# Design review: a minibinder against a Microbulbifer response regulator

The target was a DNA-binding NarL/FixJ family response regulator from Microbulbifer.

Target sequence: MKIRVLIADSHPAFLRGVESAVQQEPDLTLASKTEEGTQAIREIRRLRPDICLVELELPKVNGLNIIASIAREGIASRTIILTGSAKNSTIQQAITAGAAGLLSKRDPLEKVCKAIRNAYNGLQILSENVQAELEKYQAKKSQNSVVTDIPLLSHLLTDREMQVLRCIARGISIAETARELHMSATTVKHHRQVIFSKLGVANAPAAVYTAMRENLLH

Starting binder: SLKAEEDQAFLDEAEAVFDSAFDAYFEAKDNSDNQKLLDELADKWNKIAVMLITVRMKVNAGTLTDDDKKEFEDKEKEFLDVYKKLQ

Predicted complex (target, then binder):
């Protein structure tokens, strides 16, 4: 069964390039393409694609609003943001909003297709340029004793969410986690979903891998 | 704590504001030909979305301030002011 992809980008030549790259892949199919954000939301609601590839600075309704709107609707689509800018504040906003990935528009198109597959499988995808900018932000904050308005990614998890994450990393069941942490199984399931969303992953193994990479586990 | 409960209540209200703005935008888009005001409304709605993301992040981190709450409320007011012009 093919991965159903929607593309929303205001730049016609880039849109055609991505469309062509997707169509050449036997496991991908183009469900829709559009050049502005209002139509993108309408098409996502109608078609419910697996993956949305969305320009951050999309005309009318932008990519961050699209991610927020998908979440509001309870739509299972995962969104990869394409950006011409690697500003750290933009990166943090997209990750916090629940983007499944961020790519630079300067990345080769074969990376776009790989990112689509990885996001479909529940991995958070950051291009090298985006990763480098995020690392600069973390290093700058470590040198600055006065914390600004935007916290580091490592502070996205609450104490209870960290406790649940440690249980995930130990490989213990939801029921055992509930008993150990003195919460209901329903509450554990809720914390797991919030952890996955905050880390930009879809499953427990990916959450543990991401948490190890982000130095949240020792 | 009382602060954590108050901040969560603010976030819940902010989510409801975004829901209302979503509905208001599409209603306005479907019922008006004033593209200039519709574009301005979309811009104000985008700003609500961005500030909602910031509020959510700060509530989860325990760092939400009264200035943050004021900024969100200002974005809501700006949206509503444009929306009223479309009525």
């Amino acid at each position: 069964m093919k991965i159903r992809v929607l593309i929303a980008d205001s730049h016609p030549a880039f849109l055609r390039g991505v469309e062509s790259a997707v169509q050449q892949e036997p496991d991908l199919t183009l469900a829709s393409k559009t050049e502005e954000g209002t139509q993108a939301i309408r098409e996502i609601r109608r078609l419910r694609p697996d993956i949305c590839l969305v320009e951050l600075e999309l005309p009318k309704v932008n990519g961050l609003n699209i991610i927020a709107s998908i979440a509001r609707e309870g739509i299972a689509s995962r969104t990869i943001i394409l950006t011409g800018s690697a500003k750290n504040s933009t990166i943090q906003q997209a990750i916090t909003a629940g983007a499944a990935g961020l790519l630079s528009k300067r990345d080769p198109l074969e990376k776009v297709c790989k990112a689509i597959r990885n996001a479909y499988n529940g991995l958070q995808i950051l291009s090298e340029n985006v990763q480098a900018e995020l690392e600069k932000y973390q290093a700058k904050k470590s040198q600055n004793s006065v914390v600004t308005d935007i916290p580091l990614l490592s502070h996205l998890l609450t104490d209870r969410e960290m406790q649940v994450l440690r249980c995930i990393a130990r490989g213990i069941s939801i029921a055992e986690t509930a008993r150990e942490l003195h919460m209901s199984a329903t509450t554990v399931k809720h914390h797991r979903q919030v952890i996955f969303s905050k880390l930009g992953v879809a499953n427990a193994p990916a959450a543990v891998y991401t948490a190890m990479r982000e130095n949240l586990l020792h | 704590s009382l602060k954590a409960e108050e901040d969560q209540a603010f976030l819940d209200e902010a989510e409801a504001v975004f829901d209302s703005a979503f509905d208001a935008y599409f209603e306005a888009k479907d019922n008006s030909d004033n593209q200039k005001l519709l574009d301005e409304l979309a811009d104000k709605w985008n700003k609500i979305a961005v500030m909602l993301i910031t509020v959510r992040m700060k509530v989860n981190a325990g760092t939400l301030t009264d200035d943050d709450k004021k900024e969100f409320e200002d974005k809501e007011k700006e949206f509503l002011d444009v929306y009223k012009k479309l009525q």

All structures and changes in binding described here were predicted by computation, and none was measured.

## Round 1: F18I

Binder F18, in helix 1, lay against target N65, A68, S69 and R72. F18I was predicted to be very unfavorable for binding compared with the starting design, which remained the parent. The variant could not be placed reliably, suggesting that a smaller, branched side chain could not cover the same patch.

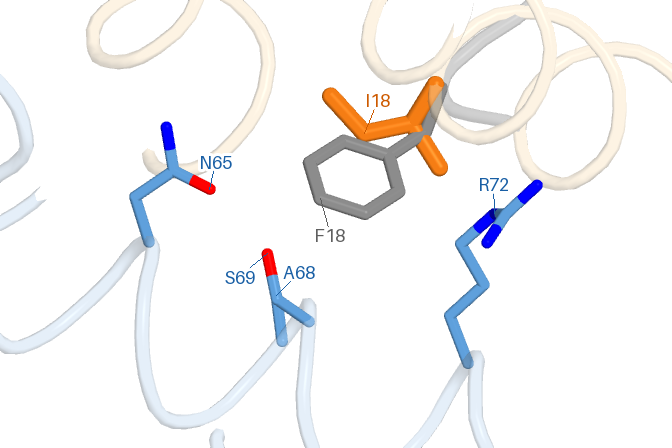
F18I beside target N65, A68, S69 and R72, with the old side chain gray, the new one orange and target residues blue. The close-ups each come from a single predicted structure, whose polar contacts are dashed; the text goes by what most predictions agree on, which may be fewer bonds.

## Round 2: D30S

Binder D30 formed a salt bridge with target R42. When D30S was introduced, the predicted complex was far weaker, and the edit was dropped. No dependable structure emerged, perhaps because neutral serine could not replace the charge pairing.

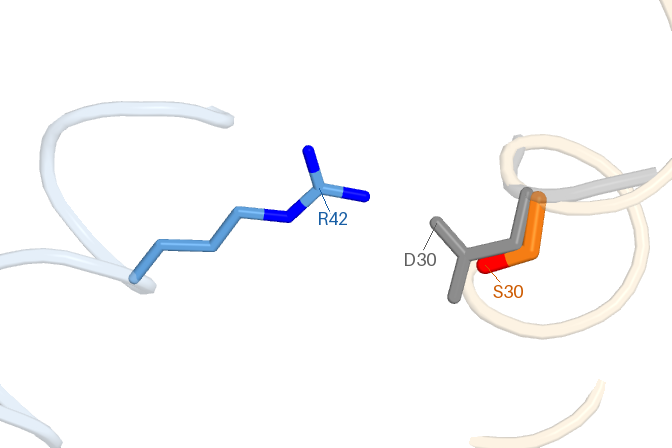
D30S beside target R42.

## Round 3: F26S and A42L

Binder F26 touched target T38, I41 and R42, while binder A42, in helix 2, met target K60. The computed verdict on F26S with A42L was a badly impaired binder, so the parent stood. The binding mode was unresolved, and either the lost ring or crowding by leucine could have been responsible.

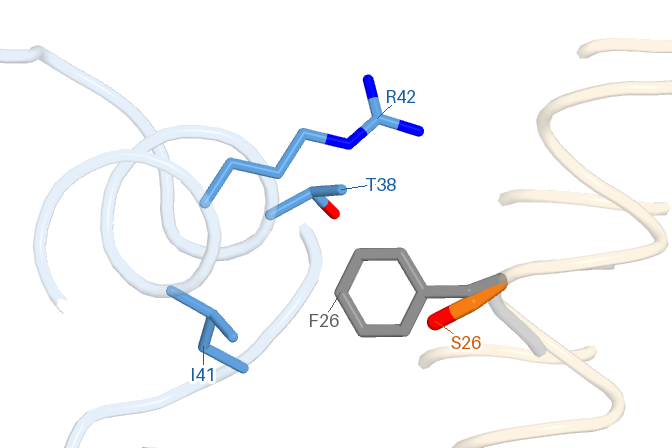
F26S beside target T38, I41 and R42.

## Round 4: W45L and N60D

Binder W45 rested on target I41, V61 and N65, whereas binder N60 only grazed target L156. With W45L and N60D, the modelled interface was far worse than the parent's, and neither edit was kept. No clear placement was found. Shrinking the well-packed tryptophan seemed the likelier cause, though the edits were not separated.

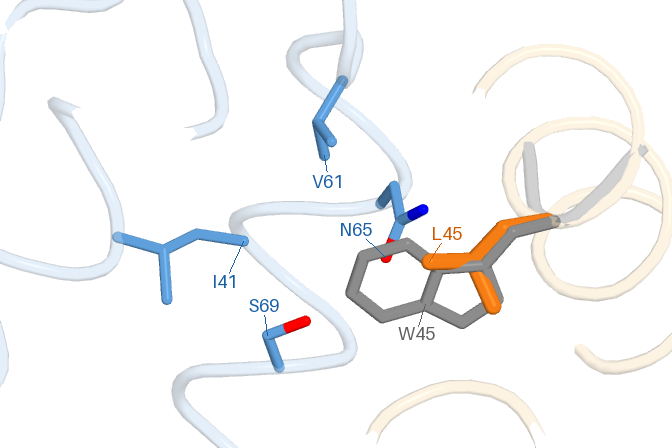
W45L beside target I41, V61, N65 and S69.

## Round 5: F22H

Next came F22H, at a binder ring that contacted target I41, R45, S69 and R72. It was predicted to help binding, and the variant became the parent.

H22 traded that packing for a hydrogen bond to target R45. Elsewhere, binder E15 reached target R72, binder I53 met target A68, and binder R56 hydrogen-bonded to that alanine's backbone. A smaller, polar ring may have suited a site flanked by arginines, since histidine can accept a hydrogen bond from them.

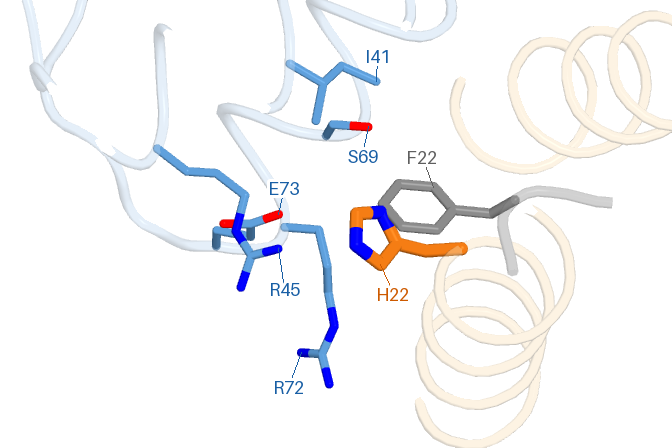
F22H beside target I41, R45, S69, R72 and E73.

## Round 6: E15Y and F26S

Binder E15 leaned on target R72, and binder F26 on target T38, I41 and R42. E15Y with F26S was predicted to be strongly unfavorable and was discarded. The new contacts could not be assigned. Its overlap with round 3 pointed toward F26S, although that edit was never tried alone.

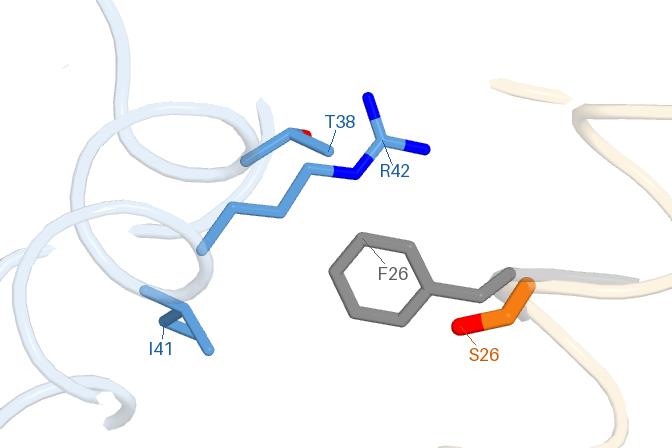
F26S beside target T38, I41 and R42.

## Round 7: F18D

Binder F18 still covered target N65, A68, S69 and R72. With F18D introduced, the complex was expected to be much weaker, so phenylalanine stayed. Despite the nearby arginine, aspartate gave no trustworthy arrangement. Together with F18I, this suggested a need for broad aromatic packing that neither negative charge nor a smaller hydrophobic group supplied.

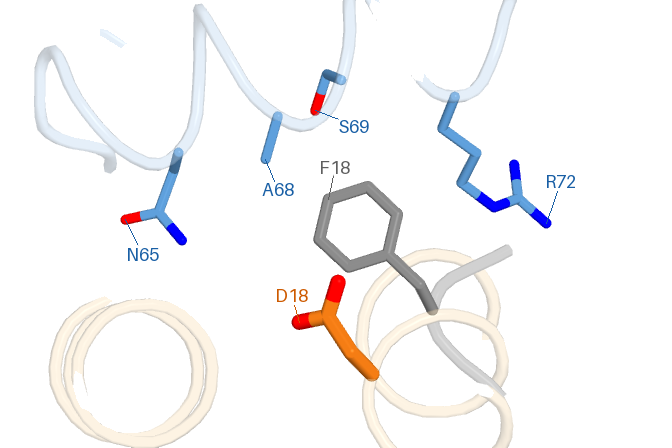
F18D beside target N65, A68, S69 and R72.

## Round 8: E15D and Y25I

Binder E15 touched target R72, while binder Y25 hydrogen-bonded to target T38 and lay against it and V61. The E15D and Y25I variant was judged a severely impaired binder in the prediction and was set aside. Its position on the target was uncertain. Losing tyrosine's ring and hydroxyl was a plausible cause, but shortening residue 15 may have contributed.

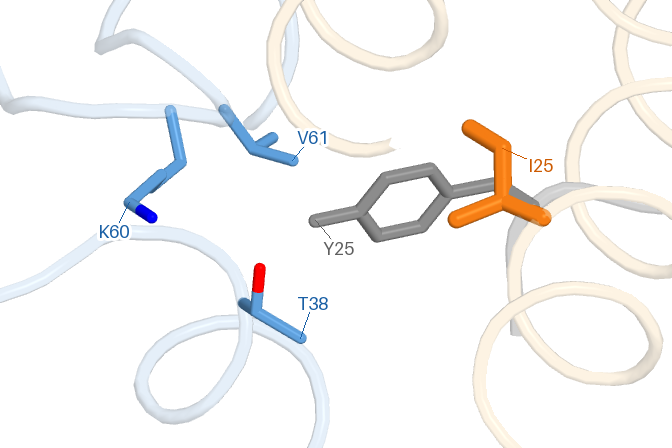
Y25I beside target T38, K60 and V61.

## Round 9: Q35E and W45F

Binder Q35 brushed target K60, and binder W45 sat against target I41, V61 and N65. The computed interface with Q35E and W45F was better than the parent's, and both edits were carried forward.

E35 made no lasting contact, while F45 kept target V61 and N65. The binder shifted: its H22 gained packing and a hydrogen bond with target R72, and its D23 a salt bridge to the same residue. Binder E15, F18 and F26 lost contact with target R72, N65 and R42, respectively. A smaller ring may have allowed this resettling while retaining a flat face that leucine lacked, but the added negative charge could also have mattered.

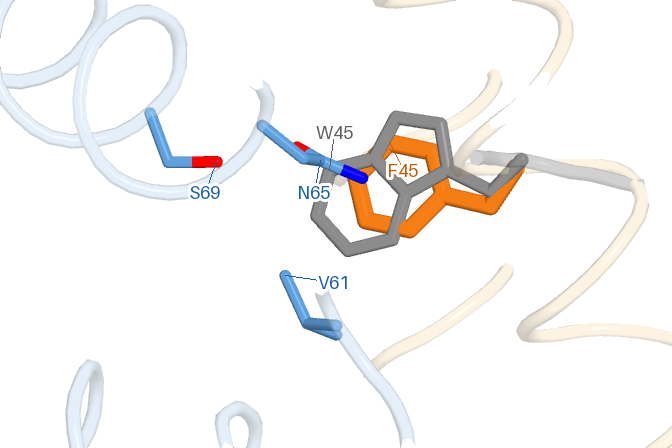
W45F beside target V61, N65 and S69.

## Round 10: F26W

F26W enlarged a binder ring that now touched target T38, I41 and R45. It was predicted to hurt binding greatly, and the parent was retained. No convincing complex was obtained, possibly because this parent could not accommodate the bulkier indole.

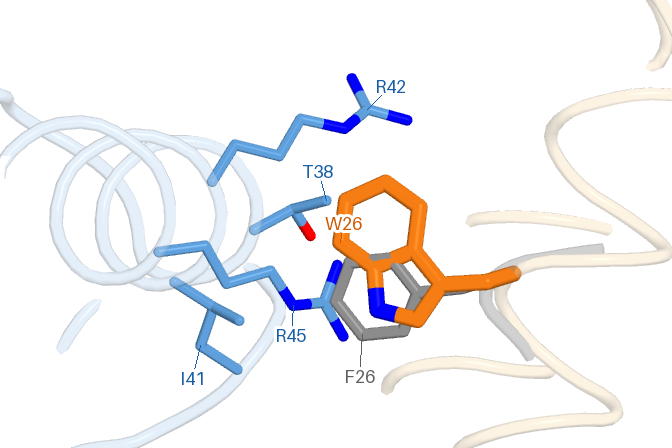
F26W beside target T38, I41, R42 and R45.

## Round 11: F26L

F26L replaced the same binder ring, over target T38, I41 and R45, with an aliphatic side chain. It was computed to be highly unfavorable for binding and was not adopted. The variant had no well-defined placement. As with serine, the missing aromatic surface was a likely reason.

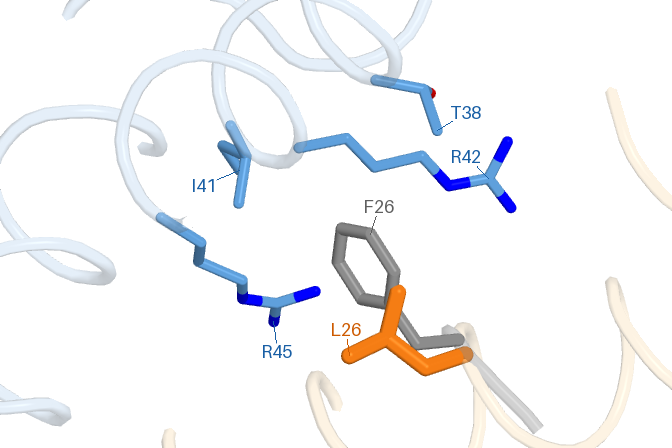
F26L beside target T38, I41, R42 and R45.

## Round 12: A24K and K29V

Binder A24 had no consistent target contact, while binder K29 touched target T38 and sat near the positive charge of target K60. When A24K and K29V were introduced, the predicted complex was tighter, and this became the parent.

K24 also lacked a stable contact, and V29 only skimmed target T38 and R42. Relief of repulsion between the lysines was a reasonable explanation, although neither edit was isolated.

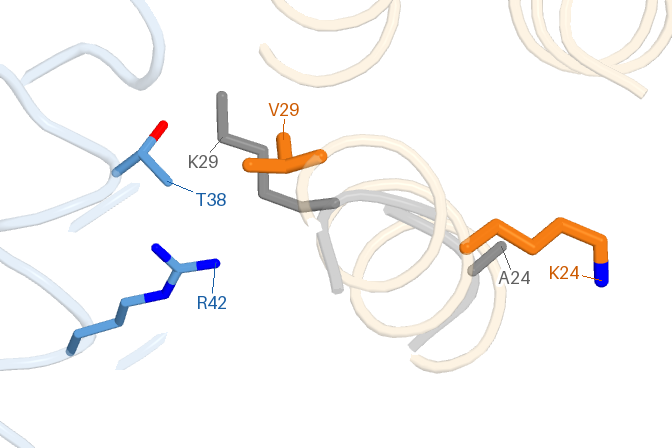
K29V and A24K, with target T38 and R42.

## Round 13: F26W

F26W was tried again in the new parent, where binder F26 contacted target T38, I41 and R42. The predicted verdict was an improved binder, and the edit was kept.

W26 held those contacts and added target R45. Binder H22 gained packing against target E73 but lost its hydrogen bonds to target R45 and R72, and binder Y25 lost its packing against target T38. The wider ring probably covered more of the target helix. Only A24K and K29V distinguished this variant from that of round 10, so the benefit evidently depended on them. Shortening residue 29, one helical turn away, may have made room, but the contacts did not establish this.

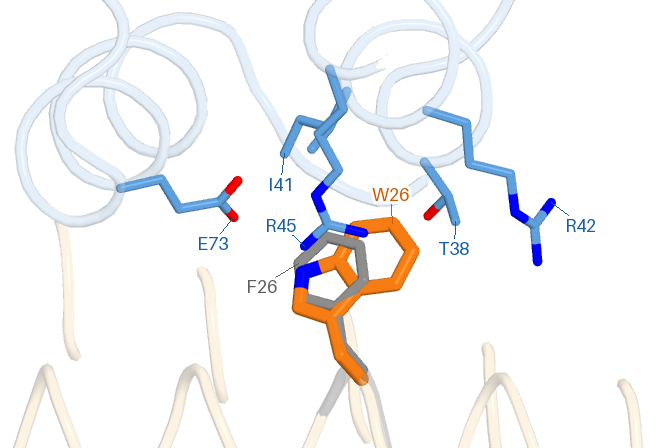
F26W with target T38, I41, R42, R45 and E73.

## Round 14: I53H

Binder I53 nestled against target Q93, T96 and A97. The modelled interface for I53H fell far below the parent's, so isoleucine remained. No reliable bound structure resulted, and a polar ring may have fitted poorly against the threonine and alanine methyl groups.

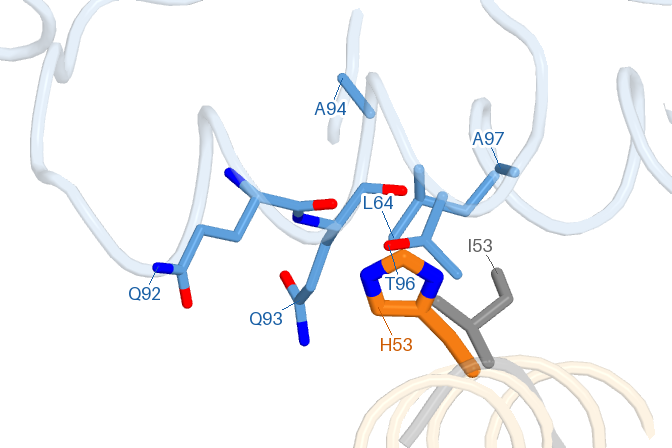
I53H beside target L64, Q92, Q93, A94, T96 and A97.

## Round 15: D23N

D23N neutralized a binder residue that formed a salt bridge with target R72. It left predicted binding about the same, and the parent was kept. N23 hydrogen-bonded to that arginine instead, which probably compensated for the lost charge pair.

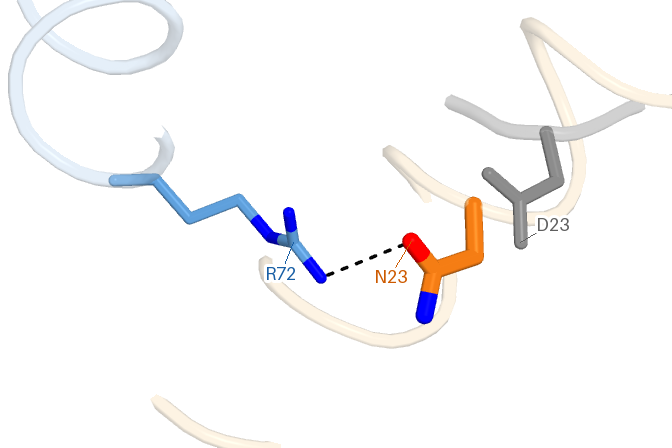
D23N beside target R72.

## The best design

The round 13 design was the best, with predicted binding far better than at the start and a confidently modelled interface. It carried F22H, A24K, F26W, K29V, Q35E and W45F.

Final binder: SLKAEEDQAFLDEAEAVFDSAHDKYWEAVDNSDNEKLLDELADKFNKIAVMLITVRMKVNAGTLTDDDKKEFEDKEKEFLDVYKKLQ

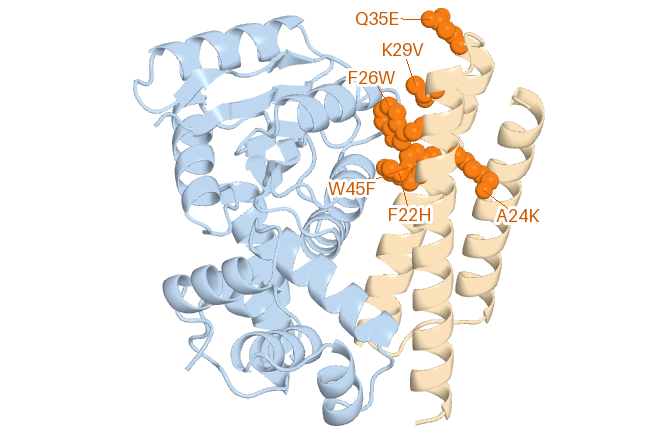
The whole final complex, with the target pale blue, the binder pale orange and side chains that differ from the start as orange spheres.

## What this target wants from a binder

The predictions favored an aromatic face on binder helix 1: F18 against target A68, S69 and R72, Y25 at target T38 and V61, and a large ring at position 26 over target T38, I41, R42 and R45. Tryptophan was preferred there only after A24K and K29V. Binder position 22 favored histidine over phenylalanine. Binder D19 and D23 paired with target R72, though a neutral hydrogen-bonding residue served about as well at 23.

On helix 2, they favored F45 against target N65, introduced together with E35, and hydrophobic I53 against target Q93, T96 and A97. Other modelled contacts went untested: binder D39 paired with target K60, binder N46 hydrogen-bonded to target N65 and the K60 and N62 backbone, and binder Q8 and D12 to target T187.

The predictions argued against nonaromatic residues at binder positions 18 and 26, serine at 30 and histidine at 53. Less firmly, because the evidence came from paired edits, they also disfavored removing the rings at 25 and 45 or leaving a positive charge beside target K60.